# Mutating a minibinder against a bacterial Tyr recombinase domain-containing protein

The target is a Tyr recombinase domain-containing protein from bacteria.

Target sequence: MPYQFVREPLRGEEADQLCQACETMLEKLIIWILIDTGLRVSELCSLTAQDILWQQKSLRITGKGGPYGKKSKKRVVPMSNRVRALLEHYYAINERFPVGARQVQKIVKGIANKAKISKQVTPHILRHTFATLALQKGISLASVQKALGHDRLETTAIYLNFTDAHVIEEFSNKW

Starting binder: MIEMSKEEVDRRYFELERAVDRGDSATAKRLRAQLIIAAEQDPEFAQVLFMLRLMYPPSALDD

Backbone model:
Amino acid sequence: MPYQFVREPLRGEEADQLCQACETMLEKLIIWILIDTGLRVSELCSLTAQDILWQQKSLRITGKGGPYGKKSKKRVVPMSNRVRALLEHYYAINERFPVGARQVQKIVKGIANKAKISKQVTPHILRHTFATLALQKGISLASVQKALGHDRLETTAIYLNFTDAHVIEEFSNKW
Amino acid sequence: MIEMSKEEVDRRYFELERAVDRGDSATAKRLRAQLIIAAEQDPEFAQVLFMLRLMYPPSALDD
Repeated sequence: MPYQFVREPLRGEEADQLCQACETMLEKLIIWILIDTGLRVSELCSLTAQDILWQQKSLRITGKGGPYGKKSKKRVVPMSNRVRALLEHYYAINERFPVGARQVQKIVKGIANKAKISKQVTPHILRHTFATLALQKGISLASVQKALGHDRLETTAIYLNFTDAHVIEEFSNKW
Repeated sequence: MIEMSKEEVDRRYFELERAVDRGDSATAKRLRAQLIIAAEQDPEFAQVLFMLRLMYPPSALDD
């Protein structure tokens, strides 16, 4: 019997259910962005209008800095059409994200309950969900890991393991 | 060789997430190494191994 990893990412159907359960702008700002971009909760809460690169349909994200005051890493994360529309609407009149990390955690849990998703749903799981769904849609491993903010890519070894995981995941989904 | 229960794998994965979030590189590297060793030896944890390599490559733990 295969182990069901308790931190398993959402399936596409579950991610759709979560997104459909969002009713307010705040809920959409949290759920749709986390699922479609894989941002860390701290990155989401720090998002400003200046981070939005409209011409490139992307977000410029400043990642976590090192413990010795090293300069934080910057990356570009593509926006989905719905995230772009959402951010255009919200940041037309606002400068900062409306809530902090603790409220984001609370809202994610509340929406998961409303959507009747039985597994635990957290911002980390939504970031895991972004990564796995992007791979399933054929986005390269290198691109996914770059969007997640990883500097060094273990491309060859990860590609081999990704191929095996695709087969395993397909059996899990179809069996 | 370390054999881990399903509960221990889940707990250490959660602890790895927390260590990364707080910038505790040493704890994160230790937990990742332990999880990789356990998951490589047991096909039951194949998805854990995949998620570790995807979400927490060694470069993600360097802070």

All structures, and all judgments of whether a mutation helps, harms or preserves binding, are computed rather than measured.

## Step 1: phenylalanine in place of Pro58

Pro58, in binder helix 4, only grazes target Glu154. Predicted effect of phenylalanine here: neutral for binding.

The new ring also just brushes Glu154, so the added hydrophobic surface probably finds little to cover. The starting design remains the parent, the best design so far and the basis for the next step.

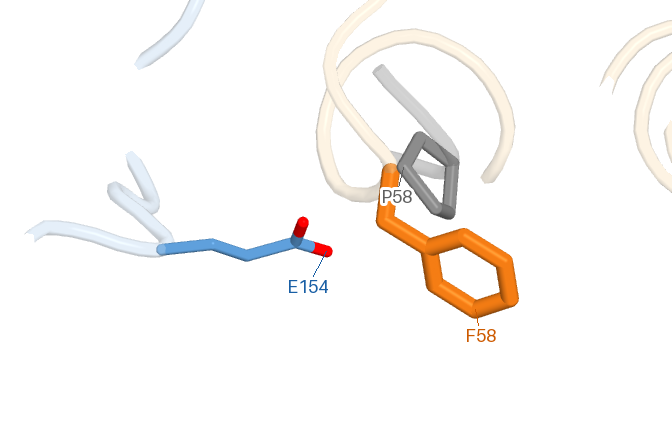
Phenylalanine in place of Pro58 near target Glu154, with the old side chain gray, the new one orange and the target blue. These views use one predicted model apiece and draw its polar contacts as dashes; a bond that most other predictions lack is treated as absent in the text.

## Step 2: tyrosine in place of Phe14, asparagine of Asp21, leucine of Ala46, phenylalanine of Leu54

In binder helix 1, Phe14 rests on target Arg7 and Asp21 hydrogen-bonds to target His124. In helix 3, Ala46 has no lasting contact, while Leu54 lies against target Ala131 and Leu135 and hydrogen-bonds through its backbone to Gln145. With these mutations present, predicted binding appears greatly diminished.

No reliable bound arrangement emerges. Phenylalanine may be too bulky for the leucine's site, but its effect cannot be separated from the others. The parent stays.

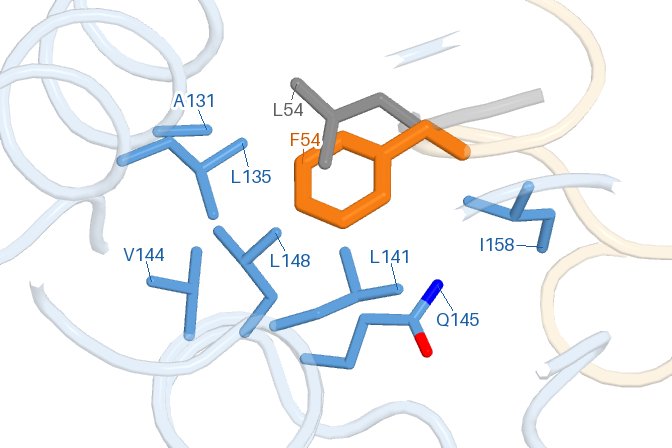
Phenylalanine in place of Leu54, with target residues including Ala131, Leu135 and Gln145.

## Step 3: lysine in place of Phe50

Phe50, in binder helix 3, leans on target Leu135 and Phe162. Think of lysine here as a neutral mutation for predicted binding.

Lys50 keeps no regular contact with the target. Binder Met51 also loses target Thr132, and binder Ser59 loses its hydrogen bond to the backbone of target Arg152. These contacts seem dispensable in this setting, but nothing is gained, so Phe50 stays.

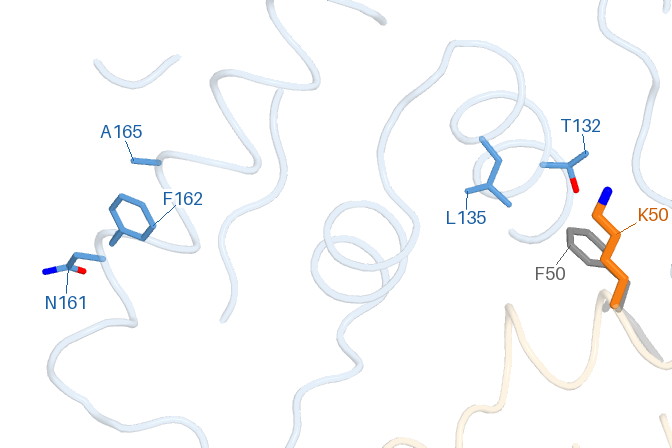
Lysine in place of Phe50, with target residues including Thr132, Leu135 and Phe162.

## Step 4: glutamine in place of Leu54, tyrosine in place of Ala60

Binder Leu54 covers target Ala131 and Leu135, while Ala60, in helix 4, skims target His150. In this variant, the modelled interaction with the target is severely weakened.

The binder cannot be placed with confidence. A polar amide is probably a poor match for that nonpolar patch, although the large tyrosine could also interfere. Neither mutation is kept.

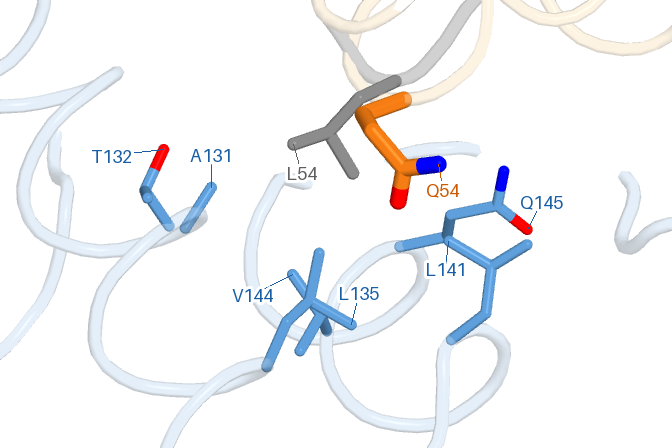
Glutamine in place of Leu54, with target residues including Ala131, Thr132 and Leu135.

## Step 5: alanine in place of Asp10, leucine of Glu17, isoleucine of Phe45, arginine of Leu54

Binder Asp10 hydrogen-bonds to target Tyr3 and touches Val6. Further along helix 1, Glu17 forms a salt bridge with target Arg7 and meets His124. The binder's loop residue Phe45 sits against target Tyr3, and Leu54 occupies its nonpolar patch. Predicted effect of the set: strongly unfavorable for binding.

The new contacts are uncertain. Alanine and leucine cannot make the old side-chain hydrogen bond and salt bridge, and arginine brings charge to a hydrophobic site; any of these could contribute. The parent is unchanged.

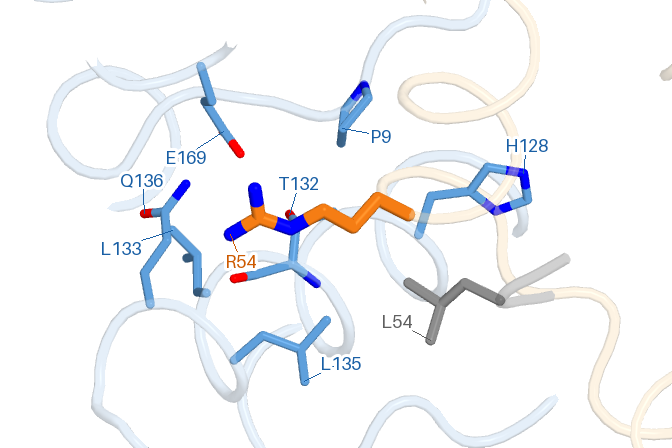
Arginine in place of Leu54, overlaid on the parent's pose near target His128, Thr132 and Leu135.

## Step 6: proline in place of Asp10, arginine in place of Glu17

Both acidic residues belong to binder helix 1, where Asp10 bonds to target Tyr3 and Glu17 pairs with target Arg7. In the presence of proline and arginine, computed binding appears sharply diminished.

There is no dependable pose to inspect. Proline tends to disrupt helices, and arginine would set a positive charge beside Arg7, so either could be responsible. Both are dropped.

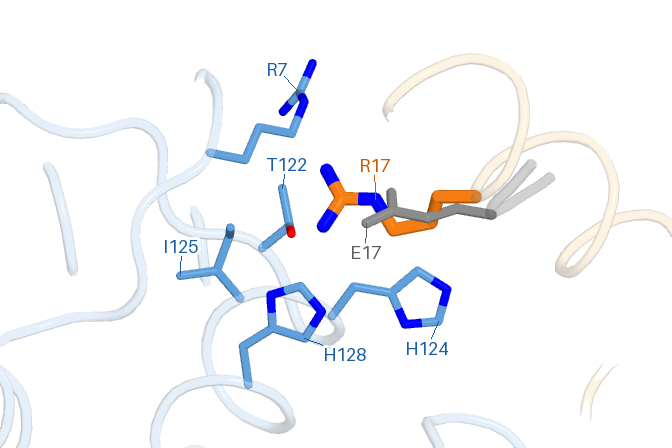
Arginine in place of Glu17, with target residues including Arg7, His124 and His128.

## Step 7: glutamine in place of Phe45

Phe45, in the loop before binder helix 3, packs against target Tyr3. Think of glutamine here as a predicted downgrade to binding.

Gln45 hardly reaches Tyr3, and binder Val48 loses its contact with that ring too. The phenylalanine probably supports a small hydrophobic cluster around the tyrosine, which a flexible polar side chain cannot maintain. Phe45 stays.

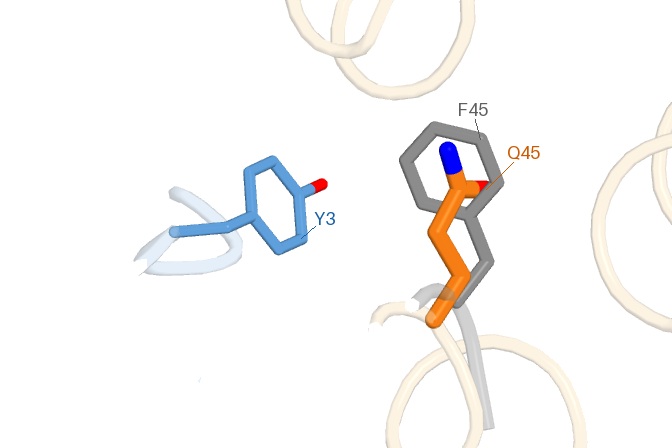
Glutamine in place of Phe45, beside target Tyr3.

## Step 8: glycine in place of Glu7

Glu7, in binder helix 1, has no persistent contact with the target. In the glycine variant, the predicted interaction is strengthened.

Gly7 has no such contact either, and glycine usually makes a helix less stable. The contacts do not explain the gain. This variant becomes the parent.

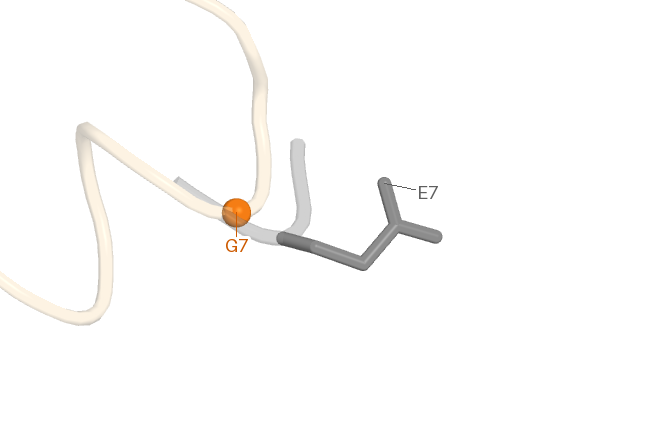
Glycine in place of Glu7, with no target residue close enough to draw.

## Step 9: leucine in place of Tyr13, tryptophan in place of Glu44

Tyr13, in binder helix 1, lies against target Phe5 and Arg7 and hydrogen-bonds to His128. The binder's loop residue Glu44 touches target Tyr3 and hydrogen-bonds to its backbone. Expected effect of the pair: highly unfavorable for binding.

Leu13 retains only Phe5, and Trp44 merely grazes Tyr3. Binder Phe14 also loses target Val6, and binder Met51 loses target Phe5 and Thr132. Missing hydrogen bonds and looser packing probably account for the drop, though neither mutation is tested alone. The parent stays.

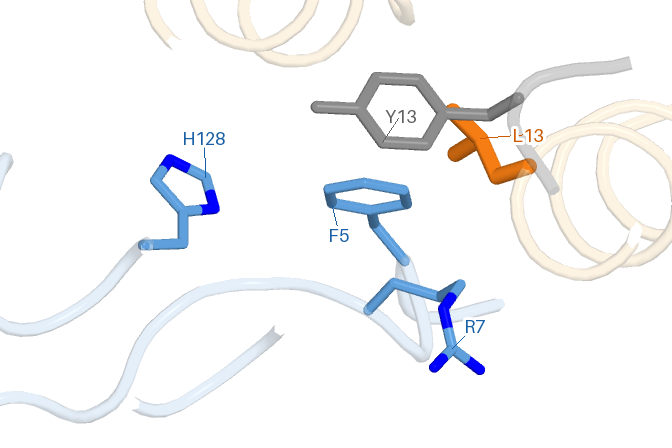
Leucine in place of Tyr13, with target Phe5, Arg7 and His128.

## Step 10: isoleucine in place of Phe14, glutamate in place of Gln34

Binder Phe14 contacts target Val6 and Arg7 in this parent, while Gln34, in helix 2, has no stable target partner. With both mutations present, modelled binding appears enhanced.

Ile14 keeps only Val6, and Glu34 acquires no partner. An aromatic ring seems unnecessary at position 14, but the contacts reveal neither why the pair helps nor which mutation matters. Both join Gly7 in the new parent.

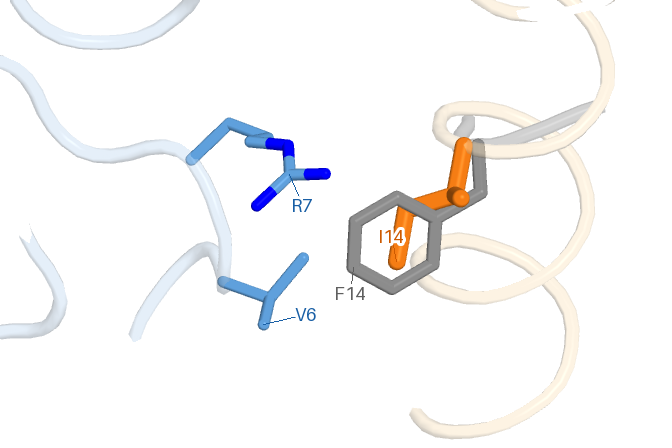
Isoleucine in place of Phe14, with target Val6 and Arg7.

## Step 11: isoleucine in place of Glu3, aspartate of Arg18, serine of Ala46, valine of Leu61

These residues lie in the binder's opening loop and helices 1, 3 and 4, respectively, and none consistently touches the target. Think of the set as an upgrade to computed binding.

The replacements make no lasting target contacts either, and binder Glu44 loses its hydrogen bond to the backbone of target Tyr3. An indirect effect on charge or fold is possible, but the contacts offer no explanation. All four mutations enter the parent.

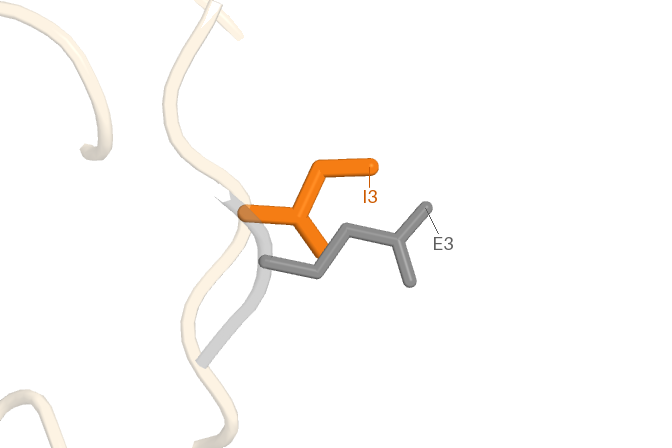
Isoleucine in place of Glu3, with no target residue near enough to show.

## Step 12: leucine in place of Met55

Met55, in binder helix 3, nestles against target Arg127, His128 and Leu148, and its backbone hydrogen-bonds to His150. In the leucine variant, the interaction is predicted to weaken.

Leu55 keeps these contacts except Arg127, while binder Met51 picks up target Pro9. Leucine is also hydrophobic, so the likely difference is shape: methionine's unbranched chain reaches further. Met55 stays.

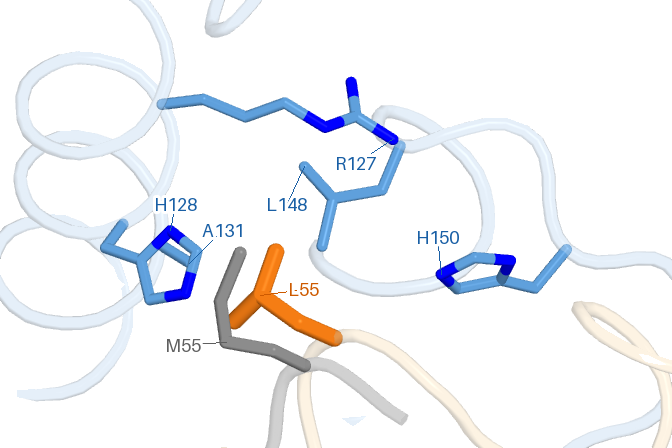
Leucine in place of Met55, with target residues including Arg127, His128 and Leu148.

## Step 13: valine in place of Glu17, threonine of Ser25, valine of Met55, aspartate of Ser59

Binder Glu17 pairs with target Arg7, and binder Met55 spans target Arg127, His128 and Leu148. Ser25, in helix 2, has no regular contact, while Ser59, in helix 4, hydrogen-bonds to the backbone of target His150. Computed effect of the combination: very unfavorable for binding.

No trustworthy pose results. Removing the salt bridge while shortening residue 55 could loosen separate parts of the interface at once, though the other mutations may contribute. None is carried forward.

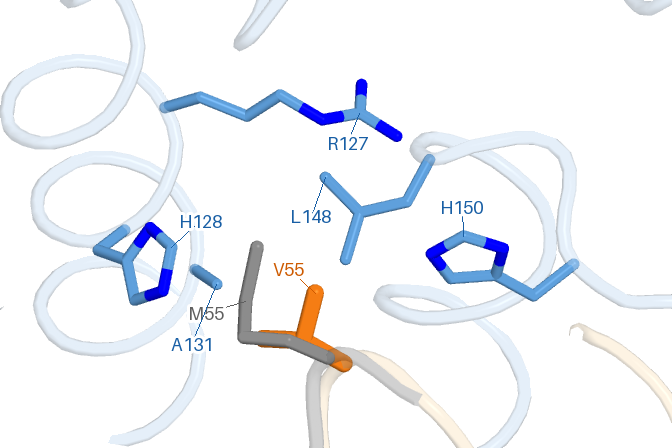
Valine in place of Met55, overlaid on the parent's pose near target Arg127, His128 and Leu148.

## Step 14: valine in place of Met55

Binder Met55, which touches target Arg127, His128 and Leu148, now changes alone. In the presence of valine, predicted binding appears diminished.

Val55 holds His128 and the backbone hydrogen bond to target His150, but misses Arg127 and Leu148. Binder Tyr13 gains packing against target His128, and binder Asp21 a hydrogen bond to target His124, without making up the loss. As with leucine, a shorter, branched chain seems to lack reach. The drop is smaller than in step 13, suggesting that the accompanying mutations added harm there. The parent stays.

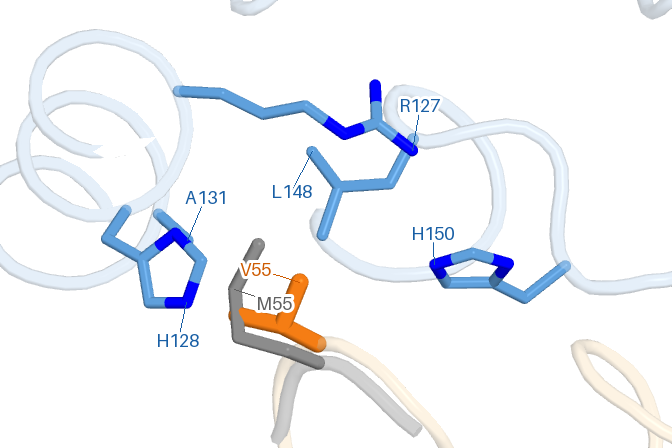
Valine in place of Met55, with target residues including Arg127, Leu148 and His150.

## Step 15: alanine in place of Asp21, glycine of Ala26, glycine of Arg53, methionine of Ser59

Binder Asp21 rests on target Lys64 and bonds to it through the backbone; Ala26, in helix 2, has no steady partner. The backbone of binder Arg53 hydrogen-bonds to target Gln145, and binder Ser59 bonds to the backbone of target His150. Think of these mutations as an expected downgrade to binding.

Ala21 and Gly53 preserve their backbone bonds, but the packing against Lys64 disappears, and Gly26 gains nothing. Met59 loses the serine's bond and only brushes target His150 and Arg152. Binder Glu17 and Met51 lose target His124 and Thr132, respectively. These losses, or helices loosened by glycine, may explain the result. The set is dropped.

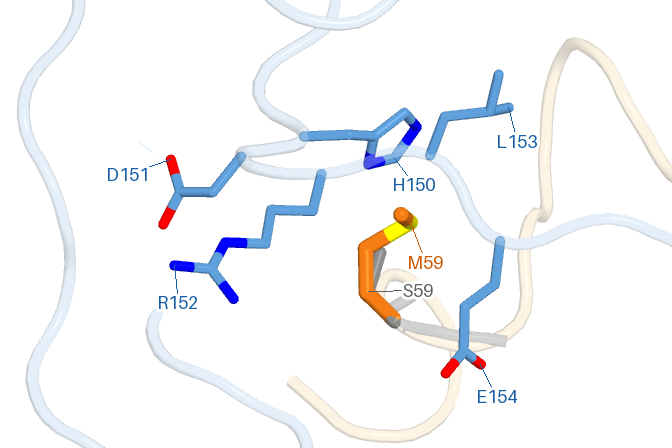
Methionine in place of Ser59, with the parent overlaid on the new pose near target His150 and Arg152.

## Step 16: serine in place of Tyr13, lysine of Asp24, arginine of Val48, lysine of Asp63

Binder Tyr13 engages target Phe5, Arg7 and His128, and Val48, in helix 3, sits against target Tyr3 and Phe5. Among the binder's loop residues, Asp24 has no lasting contact and Asp63 touches target Pro67. In this variant, the computed interaction is greatly weakened.

The binder's placement is unresolved. Losing the tyrosine ring and pushing a long, charged arginine against aromatic residues are plausible causes, but neither is isolated. The parent is retained.

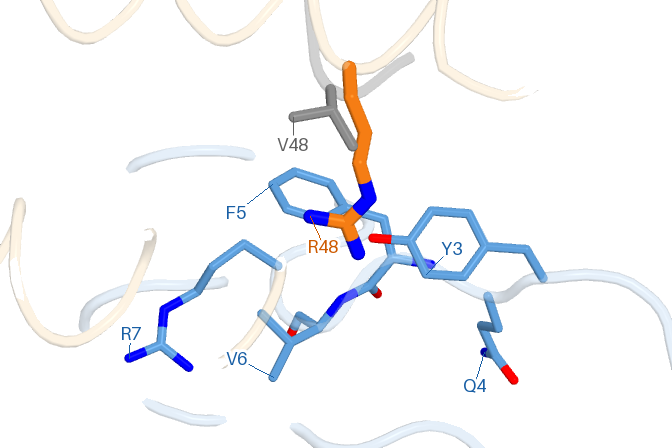
Arginine in place of Val48, overlaid on the parent's pose near target Tyr3 and Phe5.

## The resulting design

The best design is the parent from step 11, predicted to bind far better than the start. It carries Ile3, Gly7, Ile14, Asp18, Glu34, Ser46 and Val61.

Final binder: MIIMSKGEVDRRYIELEDAVDRGDSATAKRLRAELIIAAEQDPEFSQVLFMLRLMYPPSAVDD

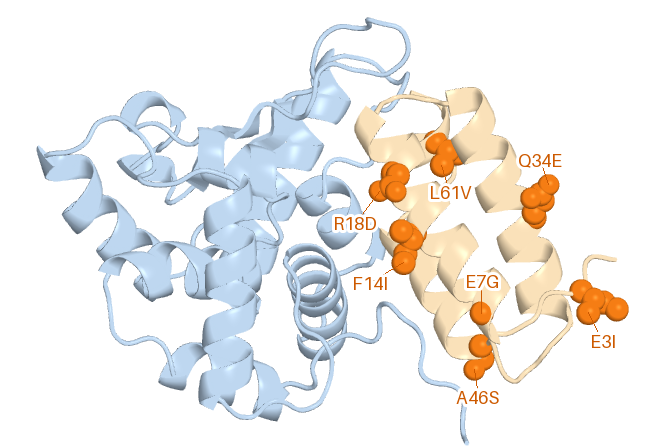
The whole final complex, with the target pale blue, the binder pale orange and side chains that differ from the start as orange spheres.

## What this target wants from a binder

The predictions favor a binder that holds two target regions. Around target Tyr3 to Arg7, they favor aromatic Phe45 beside compact, hydrophobic Val48. Binder helix 1 adds Asp10 as a hydrogen-bond partner, Tyr13 for both its ring and its hydroxyl, and acidic Glu17 opposite target Arg7. On the target surface formed by Arg127, His128, Ala131, Leu135 and Leu148, they favor aliphatic Leu54 and long, unbranched Met55. Single mutations support Phe45 and Met55; the other preferences are inferred from contacts and combined mutations.

The predictions argue against glutamine at binder position 45 and shorter, branched residues at 55. Every combination that replaces Asp10, Tyr13, Glu17, Val48 or Leu54 fares far worse. Positions 14, 50 and 58 appear more tolerant. All the predicted gains leave the central residues intact and, apart from Ile14, involve positions without steady target contacts.